The target is a FeoA-like domain protein, from a family associated with bacterial ferrous iron transport. Its binding site spans the N-terminus, exposed strands, and neighbouring loops and helices.

Target sequence: MPLAFAKSGDVLTVIRIGGSPKVRSHLENLGITLGAPITVVQNTPSGIIVNIRDSRVAISMEMANKIFVQ

Starting nanobody sequence: DVQLVESGGGLVQAGGSLRLSCAASGFFIFYGSAYWGRQAPGKGREWVSDIYDGGHPTYYASSVKGRFTISRDNAKNTLYLQMNNLKPEDTALYYCVKDLPTNYGDPDAVWGQGTQVTVSS

Predicted complex (target, then binder):
Amino acid sequence: MPLAFAKSGDVLTVIRIGGSPKVRSHLENLGITLGAPITVVQNTPSGIIVNIRDSRVAISMEMANKIFVQ
Amino acid sequence: DVQLVESGGGLVQAGGSLRLSCAASGFFIFYGSAYWGRQAPGKGREWVSDIYDGGHPTYYASSVKGRFTISRDNAKNTLYLQMNNLKPEDTALYYCVKDLPTNYGDPDAVWGQGTQVTVSS
């Protein structure tokens, strides 16, 4: 499931990362890697706020469509 | 130019079946991730199913699991959604989305315009 469809309070695991090598490298720098746990804090029209490694990260909807979770 | 075109929608009675097609042009459907979404009138978009490079794994929303099957034919450059045991709640505009790497010089994602599925009781 793309992260863009996730709801507030969801606890999810990254199963695939799409996009270009540049996009994948950027997401990895944020801590978004295969097997990483993500907690969805808030889904807004402008993007998704998640917890990764005890940090809140704002993810654009464009990037959220490239992160696949279960 | 890159494009996704959905087809196969229509009017069907509850319990019926439809097969949706999503034909890709300007890029290979095999490369990267693809998914089906749907939107019912007056509702938000709902995720339906995913497929990845190797054709596995496939994933489904709980509301369609066991009734819908996502597949693709790389030779025809086409993504499919087989929908069985259709319910009135499945009535929606169904659309496909393809994630593209920027290595093709194309947009990061390609969106189809959708095909309407209407399930009568």

Every structure and effect on binding here is computed by a predictive model rather than measured. Numbering runs sequentially along each chain, without an antibody scheme, and all changes are in the binder.

Initially, binder Y35, W47 and D50 meet the target's N-terminus, S33, Y52 and Y59 cover its strands, and CDR3 reaches target G18, G19 and K66.

## Design 1

The change is Y to F at position 52, in CDR2, where tyrosine rests against target I15, R16 and F68. Predicted affinity increases, making this the working design. Phenylalanine keeps those contacts, and binder Y35 now also meets target F68. This largely nonpolar patch probably has little use for a hydroxyl.

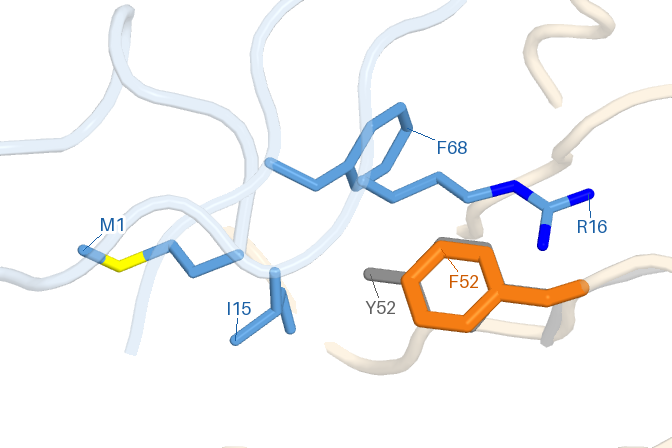
Y to F at position 52, with the old side chain gray, the new orange, and target M1, I15, R16 and F68 blue. Only one of the repeated predictions is pictured each time, with dashes for its possible hydrogen bonds; the discussion ignores those that don't recur across predictions.

## Design 2

The changes are D to K at position 50, D to N at 99 and T to N at 102. The aspartates hydrogen-bond to the backbone of target M1 and G19, respectively, while the threonine grazes target S20. A large predicted loss follows, with no reliable placement of the binder. Reversing the charge beside target M1 may contribute.

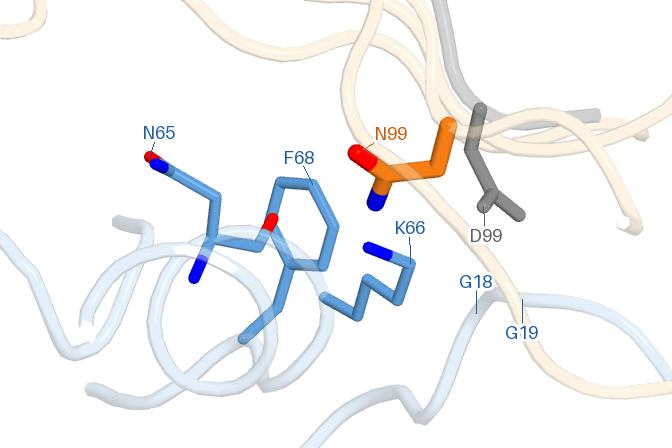
D to N at position 99, overlaid on the earlier pose near target G18, G19 and K66.

## Design 3

This design combines Y to V at position 35, F to D at 52 and N to I at 103. The rings cover target P2, F5, I15, R16 and F68; the asparagine brushes target S20 and P21. It is expected to be a much weaker binder, and its pose is uncertain. Removing both rings probably sacrifices substantial nonpolar packing.

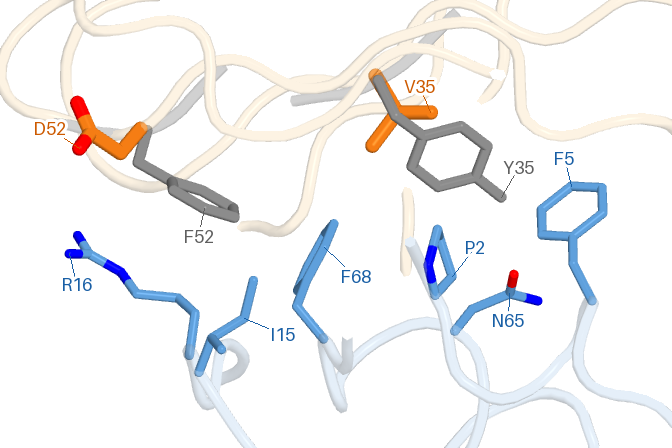
Y to V at position 35 and F to D at 52, overlaid on the earlier pose near target F5, I15 and F68.

## Design 4

F to I at position 52 comes with P to N at 101 and D to N at 108. The phenylalanine covers the target's strands, the proline skims its G19 loop, and the aspartate touches its K66. Predicted affinity decreases sharply. No dependable pose emerges, so contacts cannot explain why.

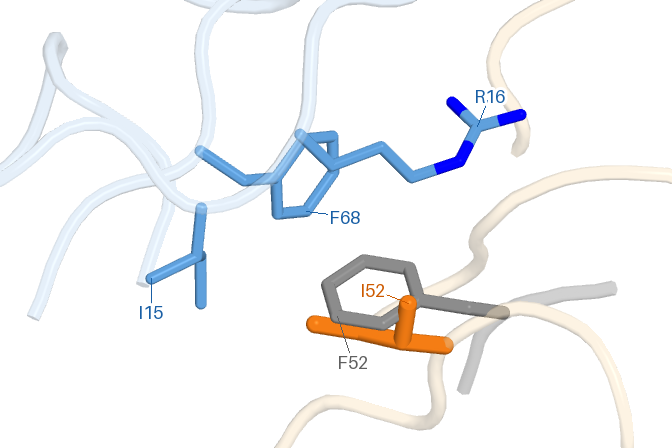
F to I at position 52, beside target I15, R16 and F68.

## Design 5

Here the changes are D to E at position 53, Y to R at 59 and P to D at 101. The old residues respectively form a salt bridge with target R16, cover target I15 and skim the target's G19 loop. The combination is predicted to be very harmful, leaving the pose unresolved. Arginine may be a poor partner for the target's nonpolar I15.

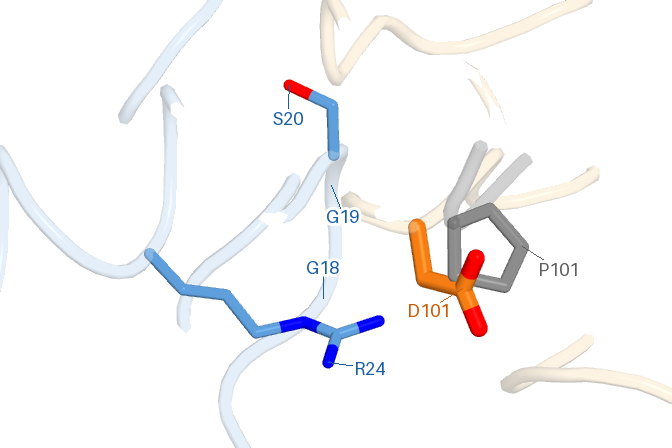
P to D at position 101, overlaid on the earlier pose near target G19, S20 and R24.

## Design 6

S to T at position 33 joins F to Y at 52 and P to G at 101. The serine and phenylalanine both touch target F68, and the proline lies along the target's G19 loop. These changes are predicted to diminish binding, with no trustworthy pose. Undoing design 1 plausibly accounts for some of the loss.

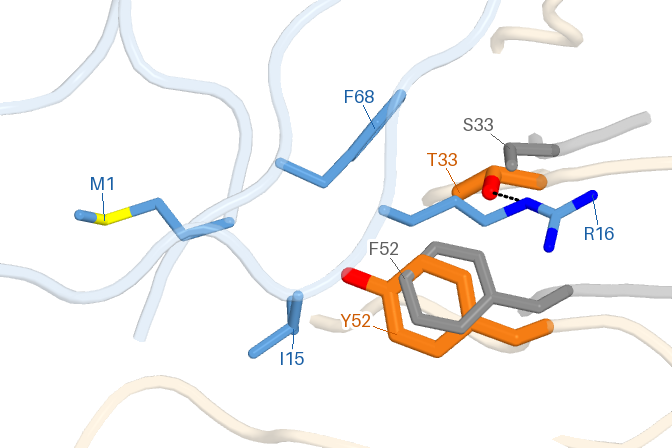
F to Y at position 52 and S to T at 33, beside target I15, R16 and F68.

## Design 7

The changes are F to D at position 52, D to W at 53 and P to D at 101. These replace the ring on target I15 and F68, the charged partner of target R16, and a light loop contact. The predicted loss is large, and the binder cannot be placed confidently. Losing aromatic packing and the existing salt bridge together is a likely cause.

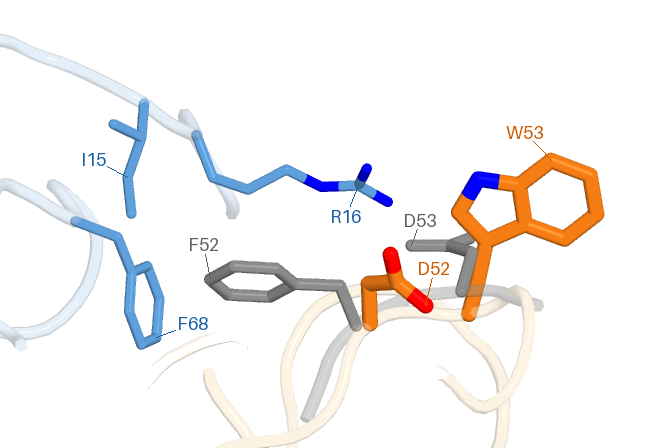
D to W at position 53 and F to D at 52, overlaid on the earlier pose near target I15, R16 and F68.

## Design 8

CDR3 receives D to V at position 99, N to D at 103 and G to I at 105. The old aspartate contacts target G18 and G19, the asparagine grazes target S20 and P21, and the glycine has no steady partner. This is expected to be a stronger binder and becomes the working design.

Binder V99 trades a hydrogen bond for packing against target K66 and F68, D103 hydrogen-bonds to target S20, and I105 makes no lasting contact. Valine may suit the aromatic ring and lysine's hydrocarbon stem, though its contribution is not isolated.

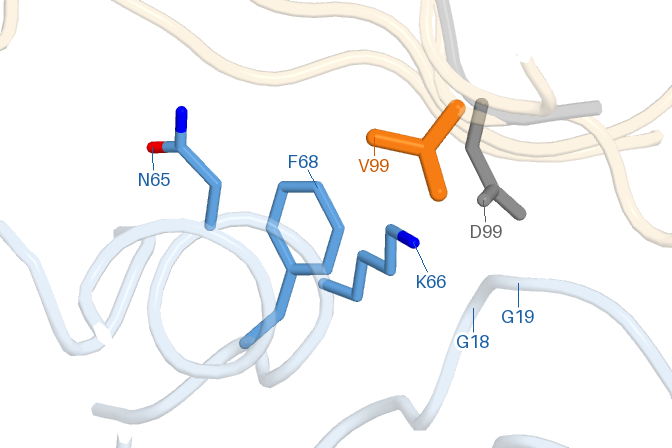
D to V at position 99, beside target G18, K66 and F68.

## Design 9

T to S at position 102 accompanies P to S at 107 and D to P at 108. The threonine brushes the target's G19 loop, the proline lacks a partner, and the aspartate pairs with target K66 near target E62. Predicted affinity is essentially unchanged, so the working design stays.

The serines hydrogen-bond to target S20 and K66, and binder I105 reaches target H26 and M63. Losing the salt bridge may offset these additions.

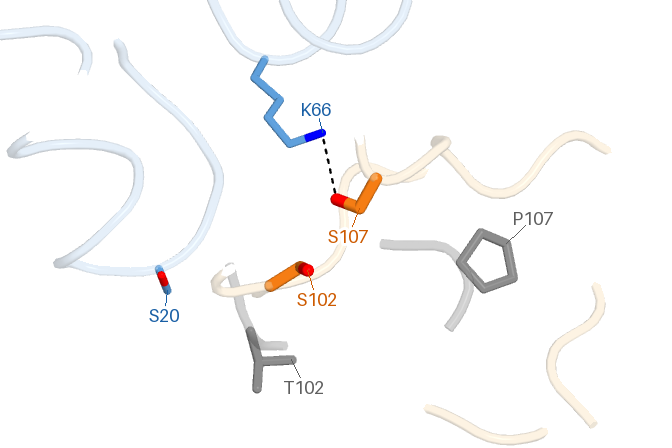
T to S at position 102 and P to S at 107 near target S20 and K66, with the old binder overlaid on the new pose.

## Design 10

The change is D to N at position 106, which has no steady target contact. It is predicted to be harmless but brings no gain and is not kept. Asparagine also finds no partner, probably explaining the indifference.

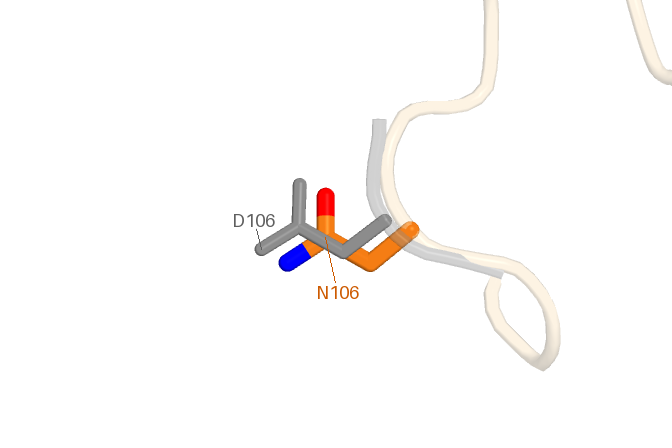
D to N at position 106, with no target residue close enough to draw.

## Design 11

This design makes P to D at position 101, Y to D at 104 and P to S at 107. Only the first of the old residues touches the target, lightly, around G19. The result is a predicted gain, and all three carry forward.

Binder D101 rests on target G19, D104 grazes target V23 and K66, and the backbones of binder T102 and S107 hydrogen-bond to target S20 and K66. A closer loop fit may outweigh the loss of binder D108's salt bridge.

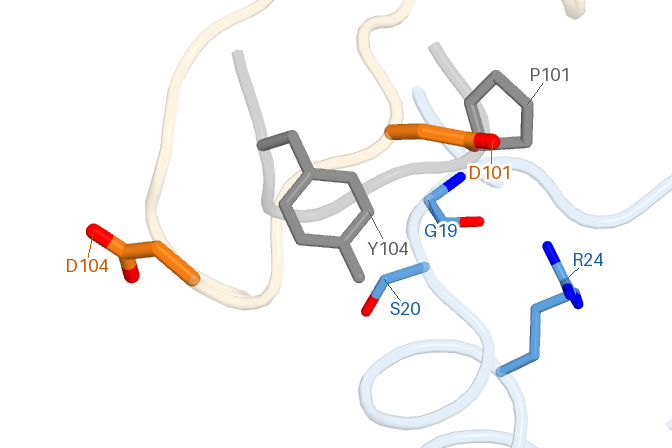
P to D at position 101 and Y to D at 104, with target G19, S20 and R24.

## Design 12

G to D at position 55 joins T to S at 102 and D to P at 108. The glycine has no partner, the threonine's backbone bonds to target S20, and the aspartate lies against target E62. Together they are predicted to boost binding and enter the working design.

Binder S102 preserves the backbone bonds, D106 gains a hydrogen bond to target S60, and D55 stays unengaged. Proline probably relieves repulsion from target E62 and, unlike in design 9, has no salt bridge to sacrifice.

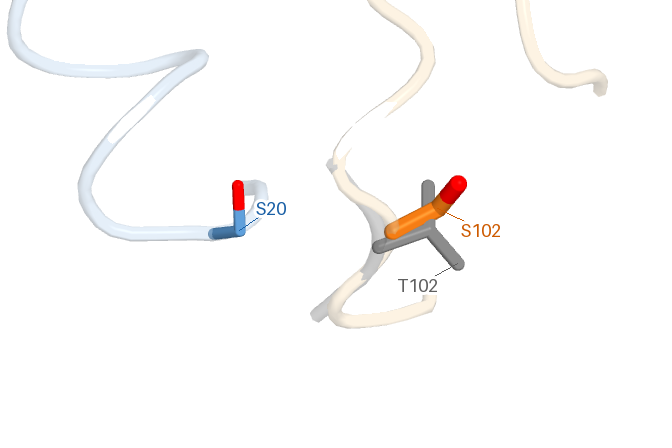
T to S at position 102, beside target S20.

## Design 13

D to N at position 106 returns, with the aspartate now hydrogen-bonded to target S60. Predicted affinity holds level, and the aspartate stays. Asparagine makes the same bond, suggesting that the charge is dispensable.

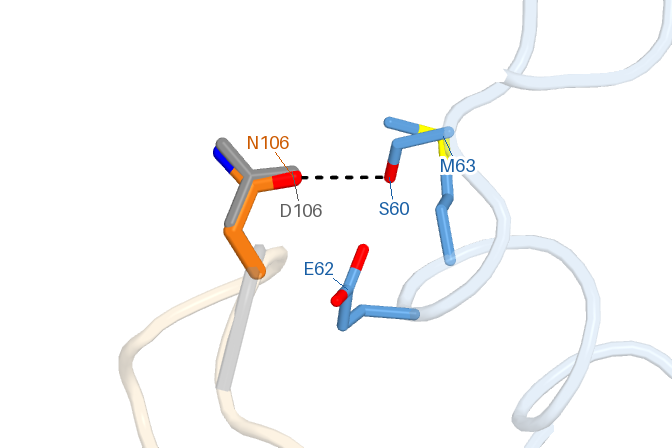
D to N at position 106, beside target S60, E62 and M63.

## Design 14

The changes are F to W at position 52, D to T at 101 and D to E at 103. The ring covers the target's strands, and both aspartates hydrogen-bond to target S20. Predicted affinity decreases steeply.

Tryptophan keeps the same partners, but binder T101 and E103 only brush the target. The lost loop bonds may be responsible, though the larger ring could also fit poorly.

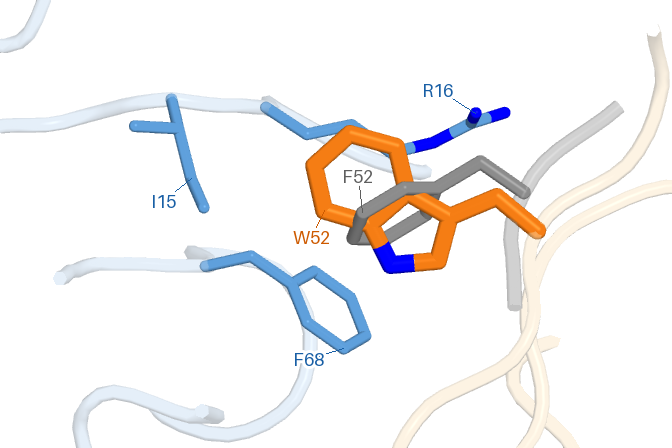
F to W at position 52, beside target I15, R16 and F68.

## Design 15

H to G at position 56 comes with I to V at 105 and P to G at 108. The histidine and proline graze target R16 and E62, while the isoleucine now nestles among target V23, H26, L27 and M63. This is expected to be a far weaker binder.

Valine reaches only target V23 and M63, and binder G56 loses contact. Reduced helix packing and the flexibility of two glycines could both contribute.

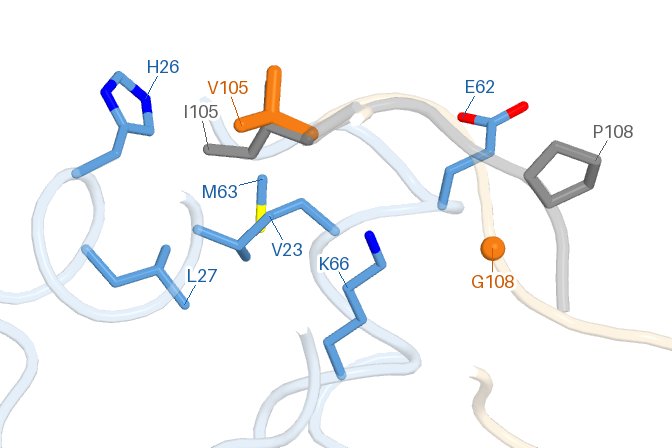
I to V at position 105 and P to G at 108, with target V23, H26, L27, M63 and K66.

## Design 16

This design combines S to I at position 33, A to M at 34 and L to S at 100. The serine touches target F68, the alanine has no partner, and the leucine skims target G19. The set is predicted to be helpful and is kept.

Binder I33 offers target F68 a nonpolar surface, S100 forms a backbone-to-backbone hydrogen bond with target G19, and M34 makes no steady contact. These gains apparently outweigh bonds lost at binder S102 and S107.

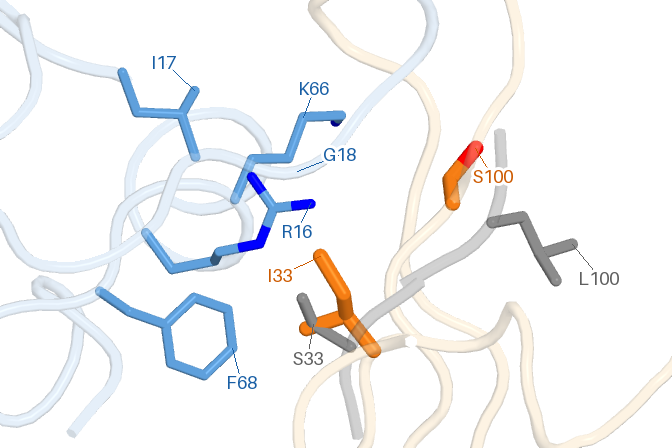
S to I at position 33 and L to S at 100, with target R16, G18 and F68.

## Design 17

I to F at position 33 accompanies D to S at 101 and I to H at 105. The old residues respectively touch target F68, graze its G19 loop and pack between its helices. A large predicted loss results.

The pose shifts: binder H105 moves to target G19, S20 and P21, and binder Y35 loses target N65 and F68. Histidine probably suits the helical patch poorly, although the bulkier binder F33 could also drive the shift.

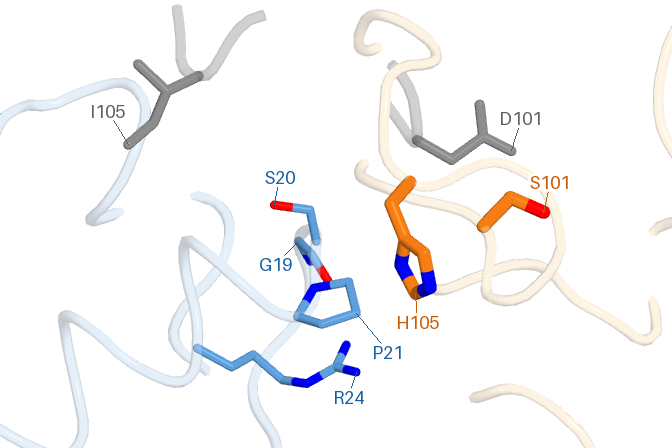
I to H at position 105 and D to S at 101 near target G19, S20 and P21, with the old binder overlaid on the new pose.

## What the predictions favor

Design 16 is the best overall and is expected to bind much more strongly than the starting nanobody.

Final sequence: DVQLVESGGGLVQAGGSLRLSCAASGFFIFYGIMYWGRQAPGKGREWVSDIFDGDHPTYYASSVKGRFTISRDNAKNTLYLQMNNLKPEDTALYYCVKVSDSDDIDSPAVWGQGTQVTVSS

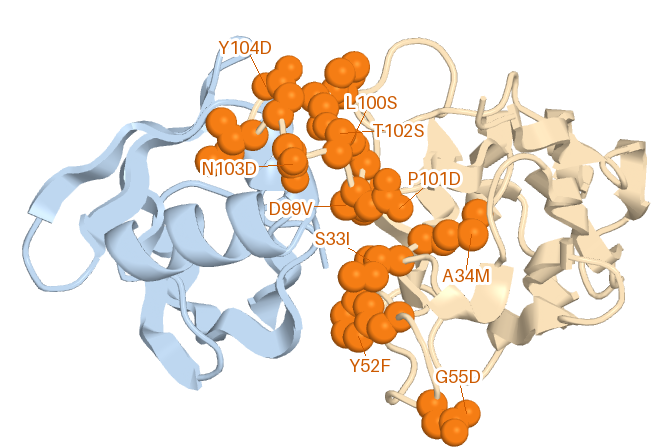
The final complex, with the target pale blue, the binder pale orange, and side chains differing from the start as orange spheres.

The predictions favor nonpolar cover over the target's N-terminus and strands: aromatics at binder positions 35, 47 and 59, phenylalanine at 52, and branched aliphatic residues at 33 and 99. Isoleucine at 105 suits the patch between the target's helices.

Polar contacts surround this packing. Binder aspartates 50, 53 and 103 engage target M1, R16 and S20, while the backbones of binder serines 100, 102 and 107 bond to target G19, S20 and K66. Position 106 accepts aspartate or asparagine. Only positions 52 and 106 are changed alone, so the other preferences are less certain.

The predictions argue against replacing interface rings with small or charged residues, shrinking position 105 or making it polar, disrupting the bonds to target S20, and pressing an unpaired acid against target E62.